Mutating a nanobody against a Mycobacteriales receiver domain protein

The target was the cyclic-phosphate processing Receiver domain-containing protein from Mycobacteriales, possibly a single domain of it.

Target sequence: MAPDVVGNRLKFSGRSAPVPVLSPPMKLFVDDLRDPPDTTWTVVRTSAEALEILRSGVLVTDLSLDHDLGGDDTSRPVVLYLAEYGGWPAIVRVHSANPVGIEWLTGMVERYGPGVSR

Starting nanobody, numbered sequentially along the chain: QVQLVESGGGLVQPGGSLRLSCAASGFTISSYDLAWFRQAPGKEREGVSWLLWNGNFTTYVDSVKDRFTISRHNANNTVYLQMNMLKPEDTAIYYCAATKTNIIRLSADKYDYWGQGTQVTVSS

Folding the sequences together gives this model.
């Protein structure tokens, strides 16, 4: 008998996985310094962390993007990933103060994604 | 009244396995971000694995990926760490921790609740 893993997905070897236990949807806030407006958001501080979540198969319903993430890091790889592979969150926001970054992110989300929400 | 109690530590040979348990009382773990930390002698406490309640997302420090698995059993109010292919460098006191921040790979200083730890020793 498989372990009782409520709220967690178990990996199974071989054929296609059984229907997983439903996970709560995620609101994802990408910002290296600032905190989100409330505690319903999950916070990532780097593009690599954001990609880890997006590649995991977790359902992300809301994505809010800062552009500059410290050092040489930006959120551009996140948007490039979504443009290539799809799976866009239904709601995408840009909360950056960098006007060049805003323009780049917004252009990509409008062209390839659901458009930027207010 | 909030309490976290770790168990399942012990002495094991390299390549062996252990399962750590962390039983929680005084709160419901399914609405908390959960983590395992470890501290080797003379070193700072480091994060090992995290389980966010949002999305039930799990992640690991690189050195334990594909060897360790965090899981949660809500009916028992317990979080587990399955440790396989153990190495001498995994020797440490292991602690479970809980908080409500929704921050991935959260550092130790941000956790509200801690267990007292369980010793894991990997030696030939």
């Amino acid at each position: 008998m498989a372990p009782d893993v409520v709220g967690n997905r178990l990996k199974f070897s071989g054929r296609s996985a059984p229907v997983p236990v439903l996970s709560p949807p995620m609101k994802l806030f990408v910002d290296d310094l600032r905190d989100p407006p409330d505690t319903t958001w999950t916070v990532v501080r780097t593009s690599a962390e954001a990609l880890e979540i997006l590649r995991s198969g977790v359902l992300v319903t809301d994505l809010s993007l800062d552009h500059d993430l410290g050092g040489d890091d930006t959120s551009r790889p996140v948007v490039l990933y979504l443009a290539e592979y799809g799976g866009w969150p239904a709601i995408v926001r840009v909360h950056s103060a960098n006007p060049v970054g805003i323009e780049w992110l917004t252009g990509m989300v409008e062209r390839y994604g659901p458009g930027v929400s207010r | 009244q909030v309490q976290l109690v770790e168990s399942g530590g012990g002495l094991v040979q390299p390549g062996g396995s252990l399962r750590l348990s962390c039983a929680a009382s005084g709160f419901t773990i399914s609405s908390y971000d959960l983590a395992w930390f470890r501290q080797a002698p003379g070193k700072e406490r480091e994060g090992v694995s995290w389980l966010l309640w949002n999305g039930n997302f799990t992640t690991y420090v690189d050195s334990v990926k594909d060897r360790f698995t965090i899981s949660r059993h809500n009916a028992n109010n317990t979080v587990y760490l399955q440790m396989n292919m153990l190495k001498p460098e995994d020797t440490a006191i292991y602690y479970c921790a809980a908080t409500k921040t929704n921050i991935i790979r959260l550092s130790a200083d941000k956790y509200d609740y801690w267990g007292q730890g369980t010793q894991v020793t990997v030696s030939s």

Every structure and binding outcome described here was predicted by computation, not measured.

The first step mutated the nanobody's CDR3 with Ile104→Glu, and computed binding fell sharply. The isoleucine had made a backbone hydrogen bond with target Val43 and rested against Val44, Glu49 and Ile53. With glutamate, no reliable complex was predicted. A negative charge was probably costly beside two hydrophobic side chains and another acid.

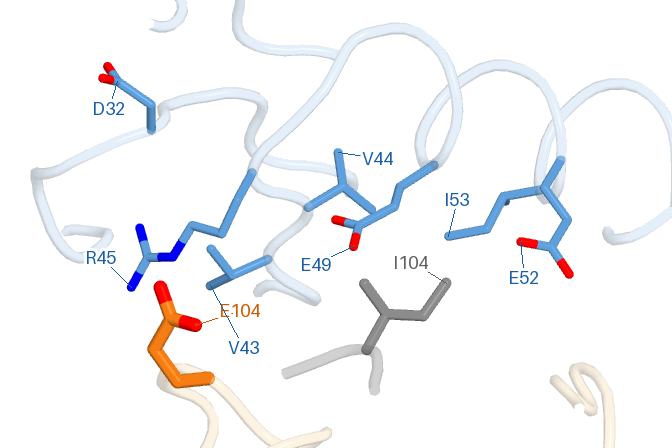
Ile104→Glu overlaid on the earlier pose, with the old side chain gray, the new one orange, and target residues including Val44, Glu49 and Ile53 blue. The close-ups each come from a single predicted structure, whose polar contacts are dashed; the description keeps to bonds found in a majority of the models.

Asn102→Pro, also in CDR3, was strongly disfavored by the calculation. The asparagine had hydrogen-bonded to the backbone of target Thr39, while its own backbone paired with that of target Val43. Proline lacks both a side-chain amide and a backbone NH, and it constrains the loop, any of which could explain why the variant found no dependable position.

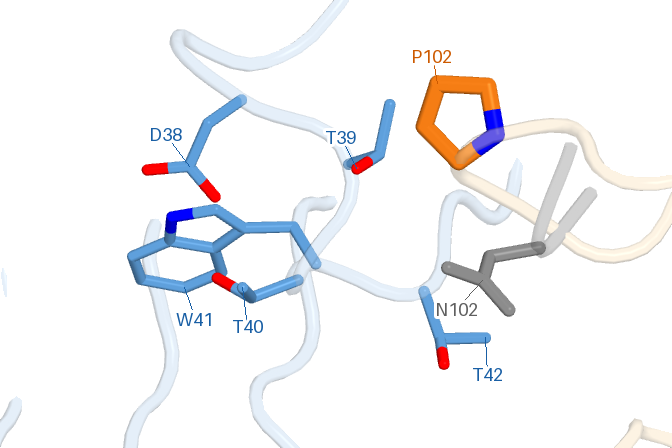
Asn102→Pro overlaid near target Thr39, Trp41 and Thr42.

Next came Leu52→Tyr in CDR2, which sent computed binding far down. The leucine had only grazed target Thr42, yet the variant could not be placed with confidence. There may have been too little room for an aromatic ring.

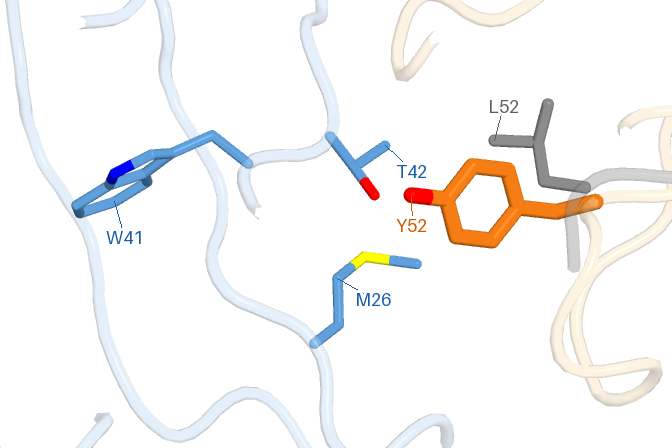
Leu52→Tyr overlaid beside target Met26, Trp41 and Thr42.

The calculation heavily disfavored the fourth step, Ile104→Arg. Although arginine could in principle pair with target Glu49 or Glu52, no convincing complex emerged. Both charges had now fared badly here, suggesting that hydrophobic contact with target Val44 and Ile53 was what mattered.

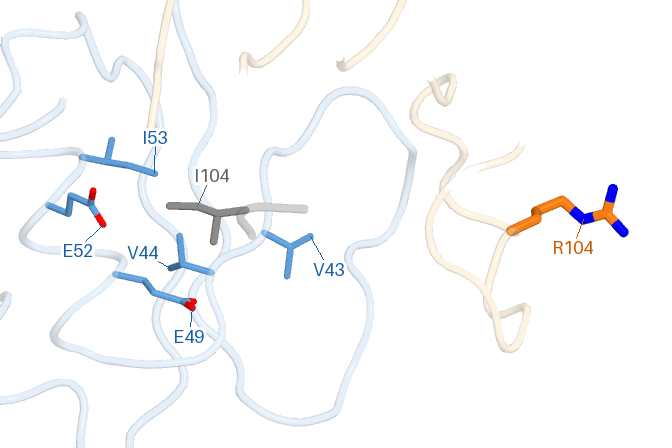
Ile104→Arg overlaid among target Val44, Glu49, Glu52 and Ile53.

With Gly55→Leu in CDR2, computed binding dropped steeply. The glycine backbone had hydrogen-bonded to target Ser23 and Pro24, whereas the variant's placement was uncertain. The loop, as it sat in this design, may not have accommodated a large side chain.

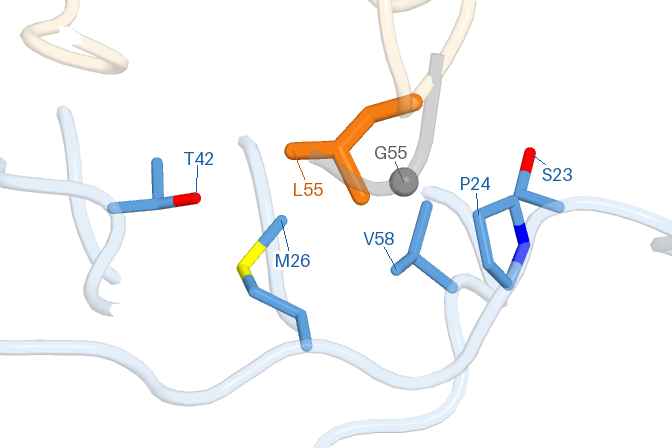
Gly55→Leu with target Ser23, Pro24 and Met26.

The sixth step, Ile104→Leu, was favored by the calculation. Leucine kept the backbone bond to target Val43 and the contacts with Val44, Glu49 and Ile53. Elsewhere, nanobody Tyr60 gained packing and a hydrogen bond to the backbone of target Gly7, and nanobody Thr69 met target Asn8. A differently branched but still hydrophobic side chain perhaps let the nanobody settle more comfortably. This variant replaced the starting design as the running best.

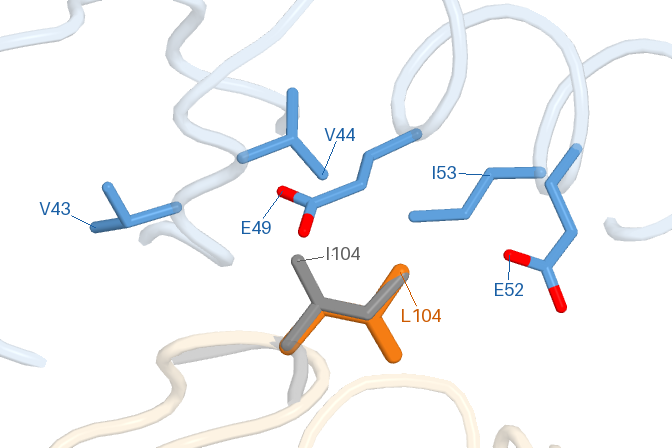
Ile104→Leu with target Val43, Val44, Glu49 and Ile53.

On that background, Gly55→Gln lowered computed binding greatly. In the running best, the glycine lay only lightly against target Ser23, Pro24 and Met26. The variant gave no trustworthy structure, and those faint contacts did little to explain so large a loss.

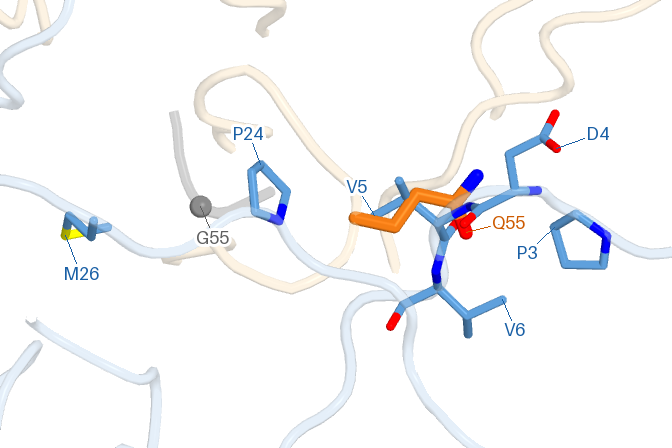
Gly55→Gln overlaid near target Val5, Pro24 and Met26.

At the neighboring CDR2 position, Asn56→Tyr was strongly disfavored. The asparagine had lain against target Val5, and with tyrosine the binding mode became uncertain. A ring can pack well against valine, so the difficulty may have been its bulk or a change in the loop's shape.

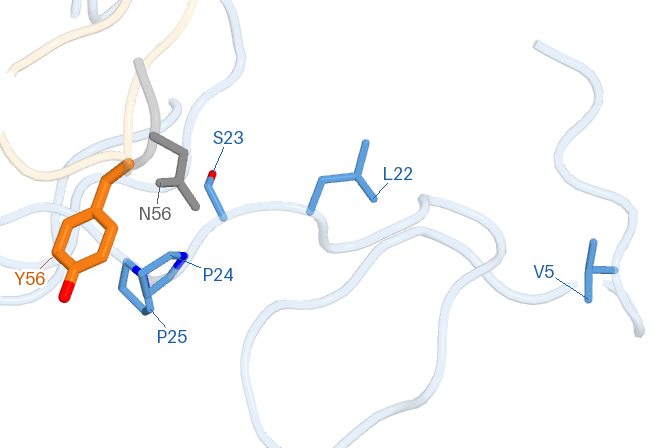
Asn56→Tyr with target Val5, Leu22 and Pro24.

Thr58→Leu, further along CDR2, brought a large fall in computed binding. The threonine had touched target Gly7 and hydrogen-bonded through its backbone to target Arg9. No clear complex was predicted with leucine. The short, beta-branched threonine suits an extended backbone and may have held this stretch in place.

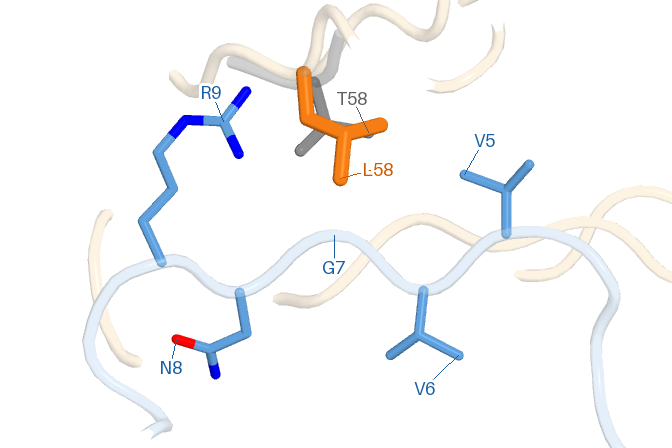
Thr58→Leu overlaid beside target Gly7, Asn8 and Arg9.

The tenth step made Ile103→Leu in CDR3, and computed binding went down sharply. The isoleucine had packed against target Val43, while the variant had no well-defined placement. Since these side chains are isomers, the loss pointed to shape more than to hydrophobicity.

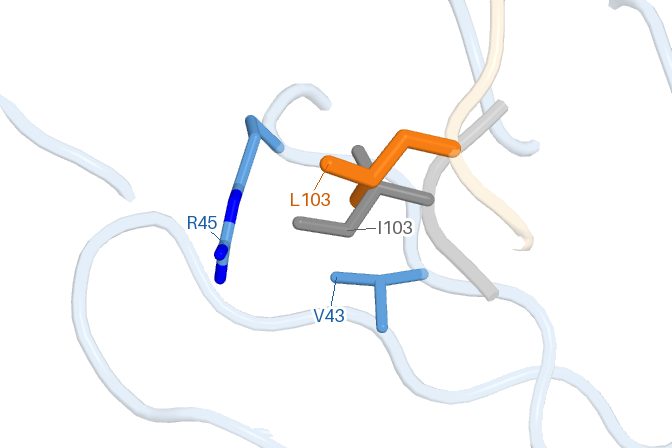
Ile103→Leu with target Val43 and Arg45.

Phe57→Leu in CDR2 was disfavored by a wide margin. The ring had covered Glu52, Ile53 and Ser56 on a target helix, along with Val58 just beyond it. Without it the nanobody could not be positioned reliably, plausibly because leucine was too small to replace that broad, flat surface.

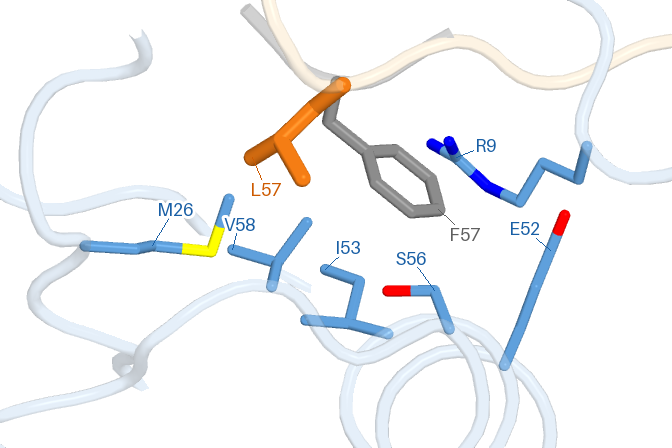
Phe57→Leu overlaid against target Glu52, Ile53, Ser56 and Val58.

After Asp33→Asn in CDR1, computed binding went up. The mutation removed a negative charge with little change in size, but neither residue made steady contact with the target, so the effect was presumably indirect. Nanobody Gly55 regained its backbone bond with target Pro24, and nanobody Asn102 now lay against target Trp41 and hydrogen-bonded to its backbone. In exchange, nanobody Asn54 lost its bond to the backbone of target Thr40, and nanobody Tyr60 let go of target Gly7. Asn33 joined Leu104 in the running best.

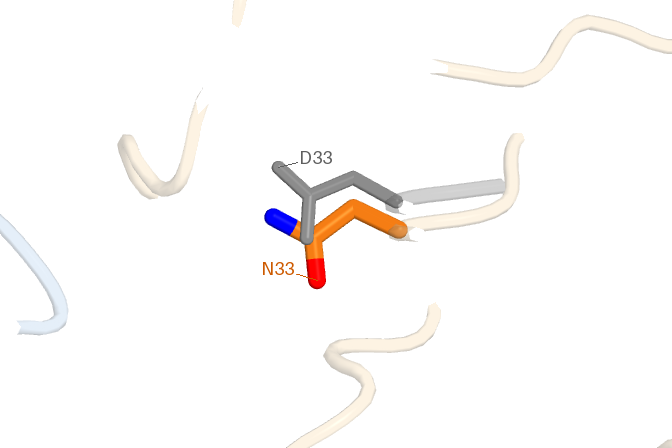
Asp33→Asn, with no target residue close enough to be drawn.

The next step repeated Gly55→Gln, and this time the calculation favored it. In place of glycine's backbone bond with target Pro24, glutamine hydrogen-bonded to the backbone of target Pro25 and reached Met26 and Val58. Its polar tip and methylene stem seemed well matched to this mix of backbone and hydrophobic surface. Nanobody Asn54 gave up contacts with target Met26 and Thr42, as did nanobody Phe57 with target Val58. Only Asn33 distinguished this variant from that of the seventh step, so glutamine's predicted benefit depended on a residue in another loop. Gln55 was carried forward.

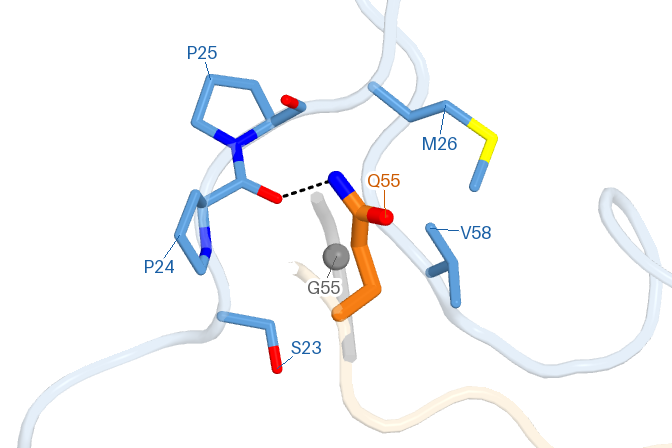
Gly55→Gln with target Pro24, Pro25, Met26 and Val58.

Leu52→Phe cut computed binding severely. The leucine had merely brushed target Met26 and Thr42. Phenylalanine pressed against Thr42, but the nanobody shifted and its Gln55 lost the bond to target Pro25. Together with the tyrosine result, this suggested that a ring here pushed the neighboring interface out of alignment.

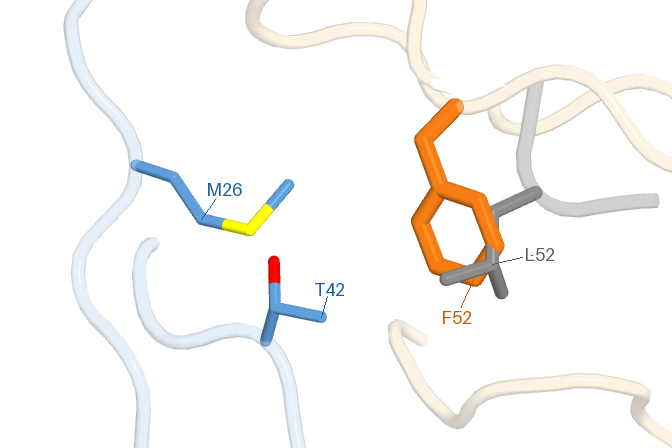
Leu52→Phe with target Met26 and Thr42.

Ile103→Leu, tried again on the newer running best, was disfavored, though less heavily than before. Both isomers touched target Val43 and Arg45, and nanobody Thr58 even gained contact with target Gly7. The contacts did not explain the decline, although isoleucine's beta branch may better suit a segment lying along a target strand.

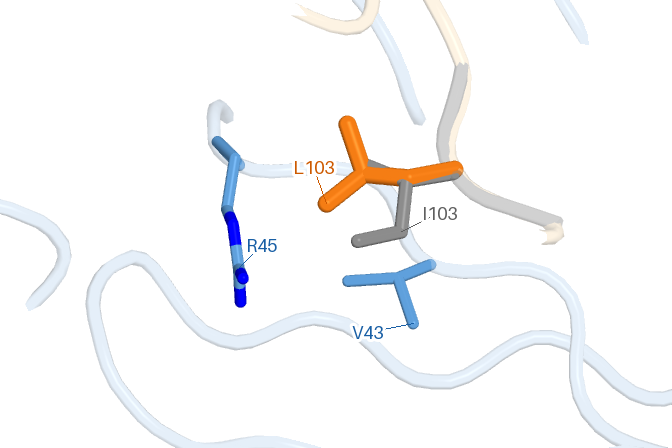
Ile103→Leu beside target Val43 and Arg45, with the earlier nanobody overlaid on the new pose.

With Phe57→Asp, computed binding plunged. The ring had still rested on target Glu52, Ile53 and Ser56, and its replacement left no credible complex. Aspartate, like leucine, offered less surface, and its charge may also have repelled target Glu52.

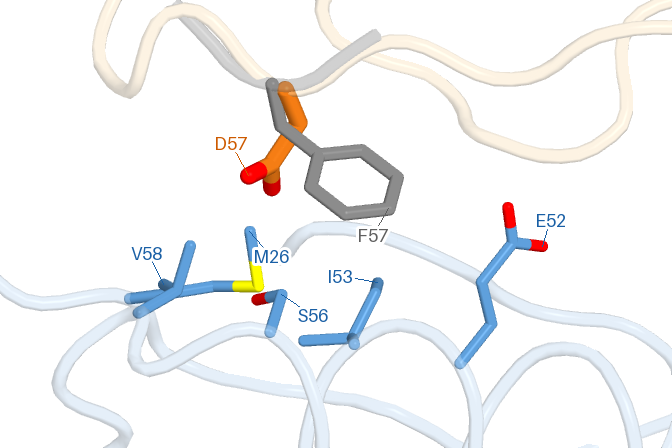
Phe57→Asp overlaid near target Glu52, Ile53 and Ser56.

The best design overall therefore combined Asp33→Asn, Gly55→Gln and Ile104→Leu. The calculation strongly favored it over the start and predicted its interface with confidence.

Final nanobody: QVQLVESGGGLVQPGGSLRLSCAASGFTISSYNLAWFRQAPGKEREGVSWLLWNQNFTTYVDSVKDRFTISRHNANNTVYLQMNMLKPEDTAIYYCAATKTNILRLSADKYDYWGQGTQVTVSS

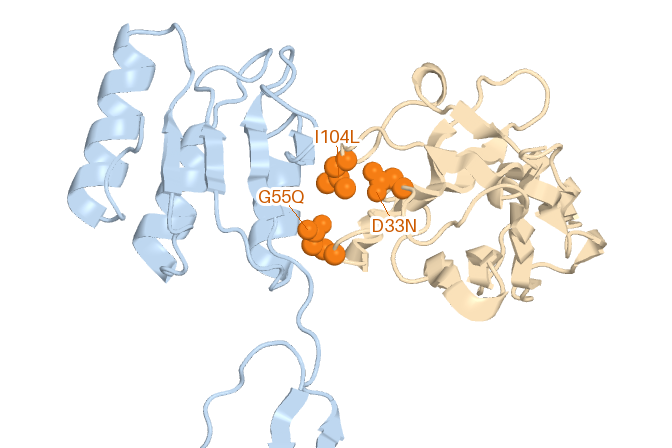
The whole final complex, with the target pale blue, the nanobody pale orange and the side chains that differ from the start as orange spheres.

Against this target, the predictions favored a CDR3 in which Asn102 and Leu104 paired their backbones with target Val43. Nanobody Asn102 added hydrogen bonds to target Trp41 and Thr42, and beta-branched Ile103 covered target Val43 and Arg45. Position 104 called for a hydrophobic side chain, with leucine the best of those tried. The target helix was met by the nanobody's aromatic Phe57, while Thr59 offered a hydrogen bond and Arg105 a salt bridge to target Glu52, though neither of these two was varied. Glutamine at nanobody position 55 helped only once Asn33 was present.

The calculations argued against a charge at nanobody position 104, proline at 102, aromatic rings at 52 and smaller side chains at 57. They also disfavored tyrosine at 56 and leucine at 55, 58 or 103, at least in the backgrounds where these were tried.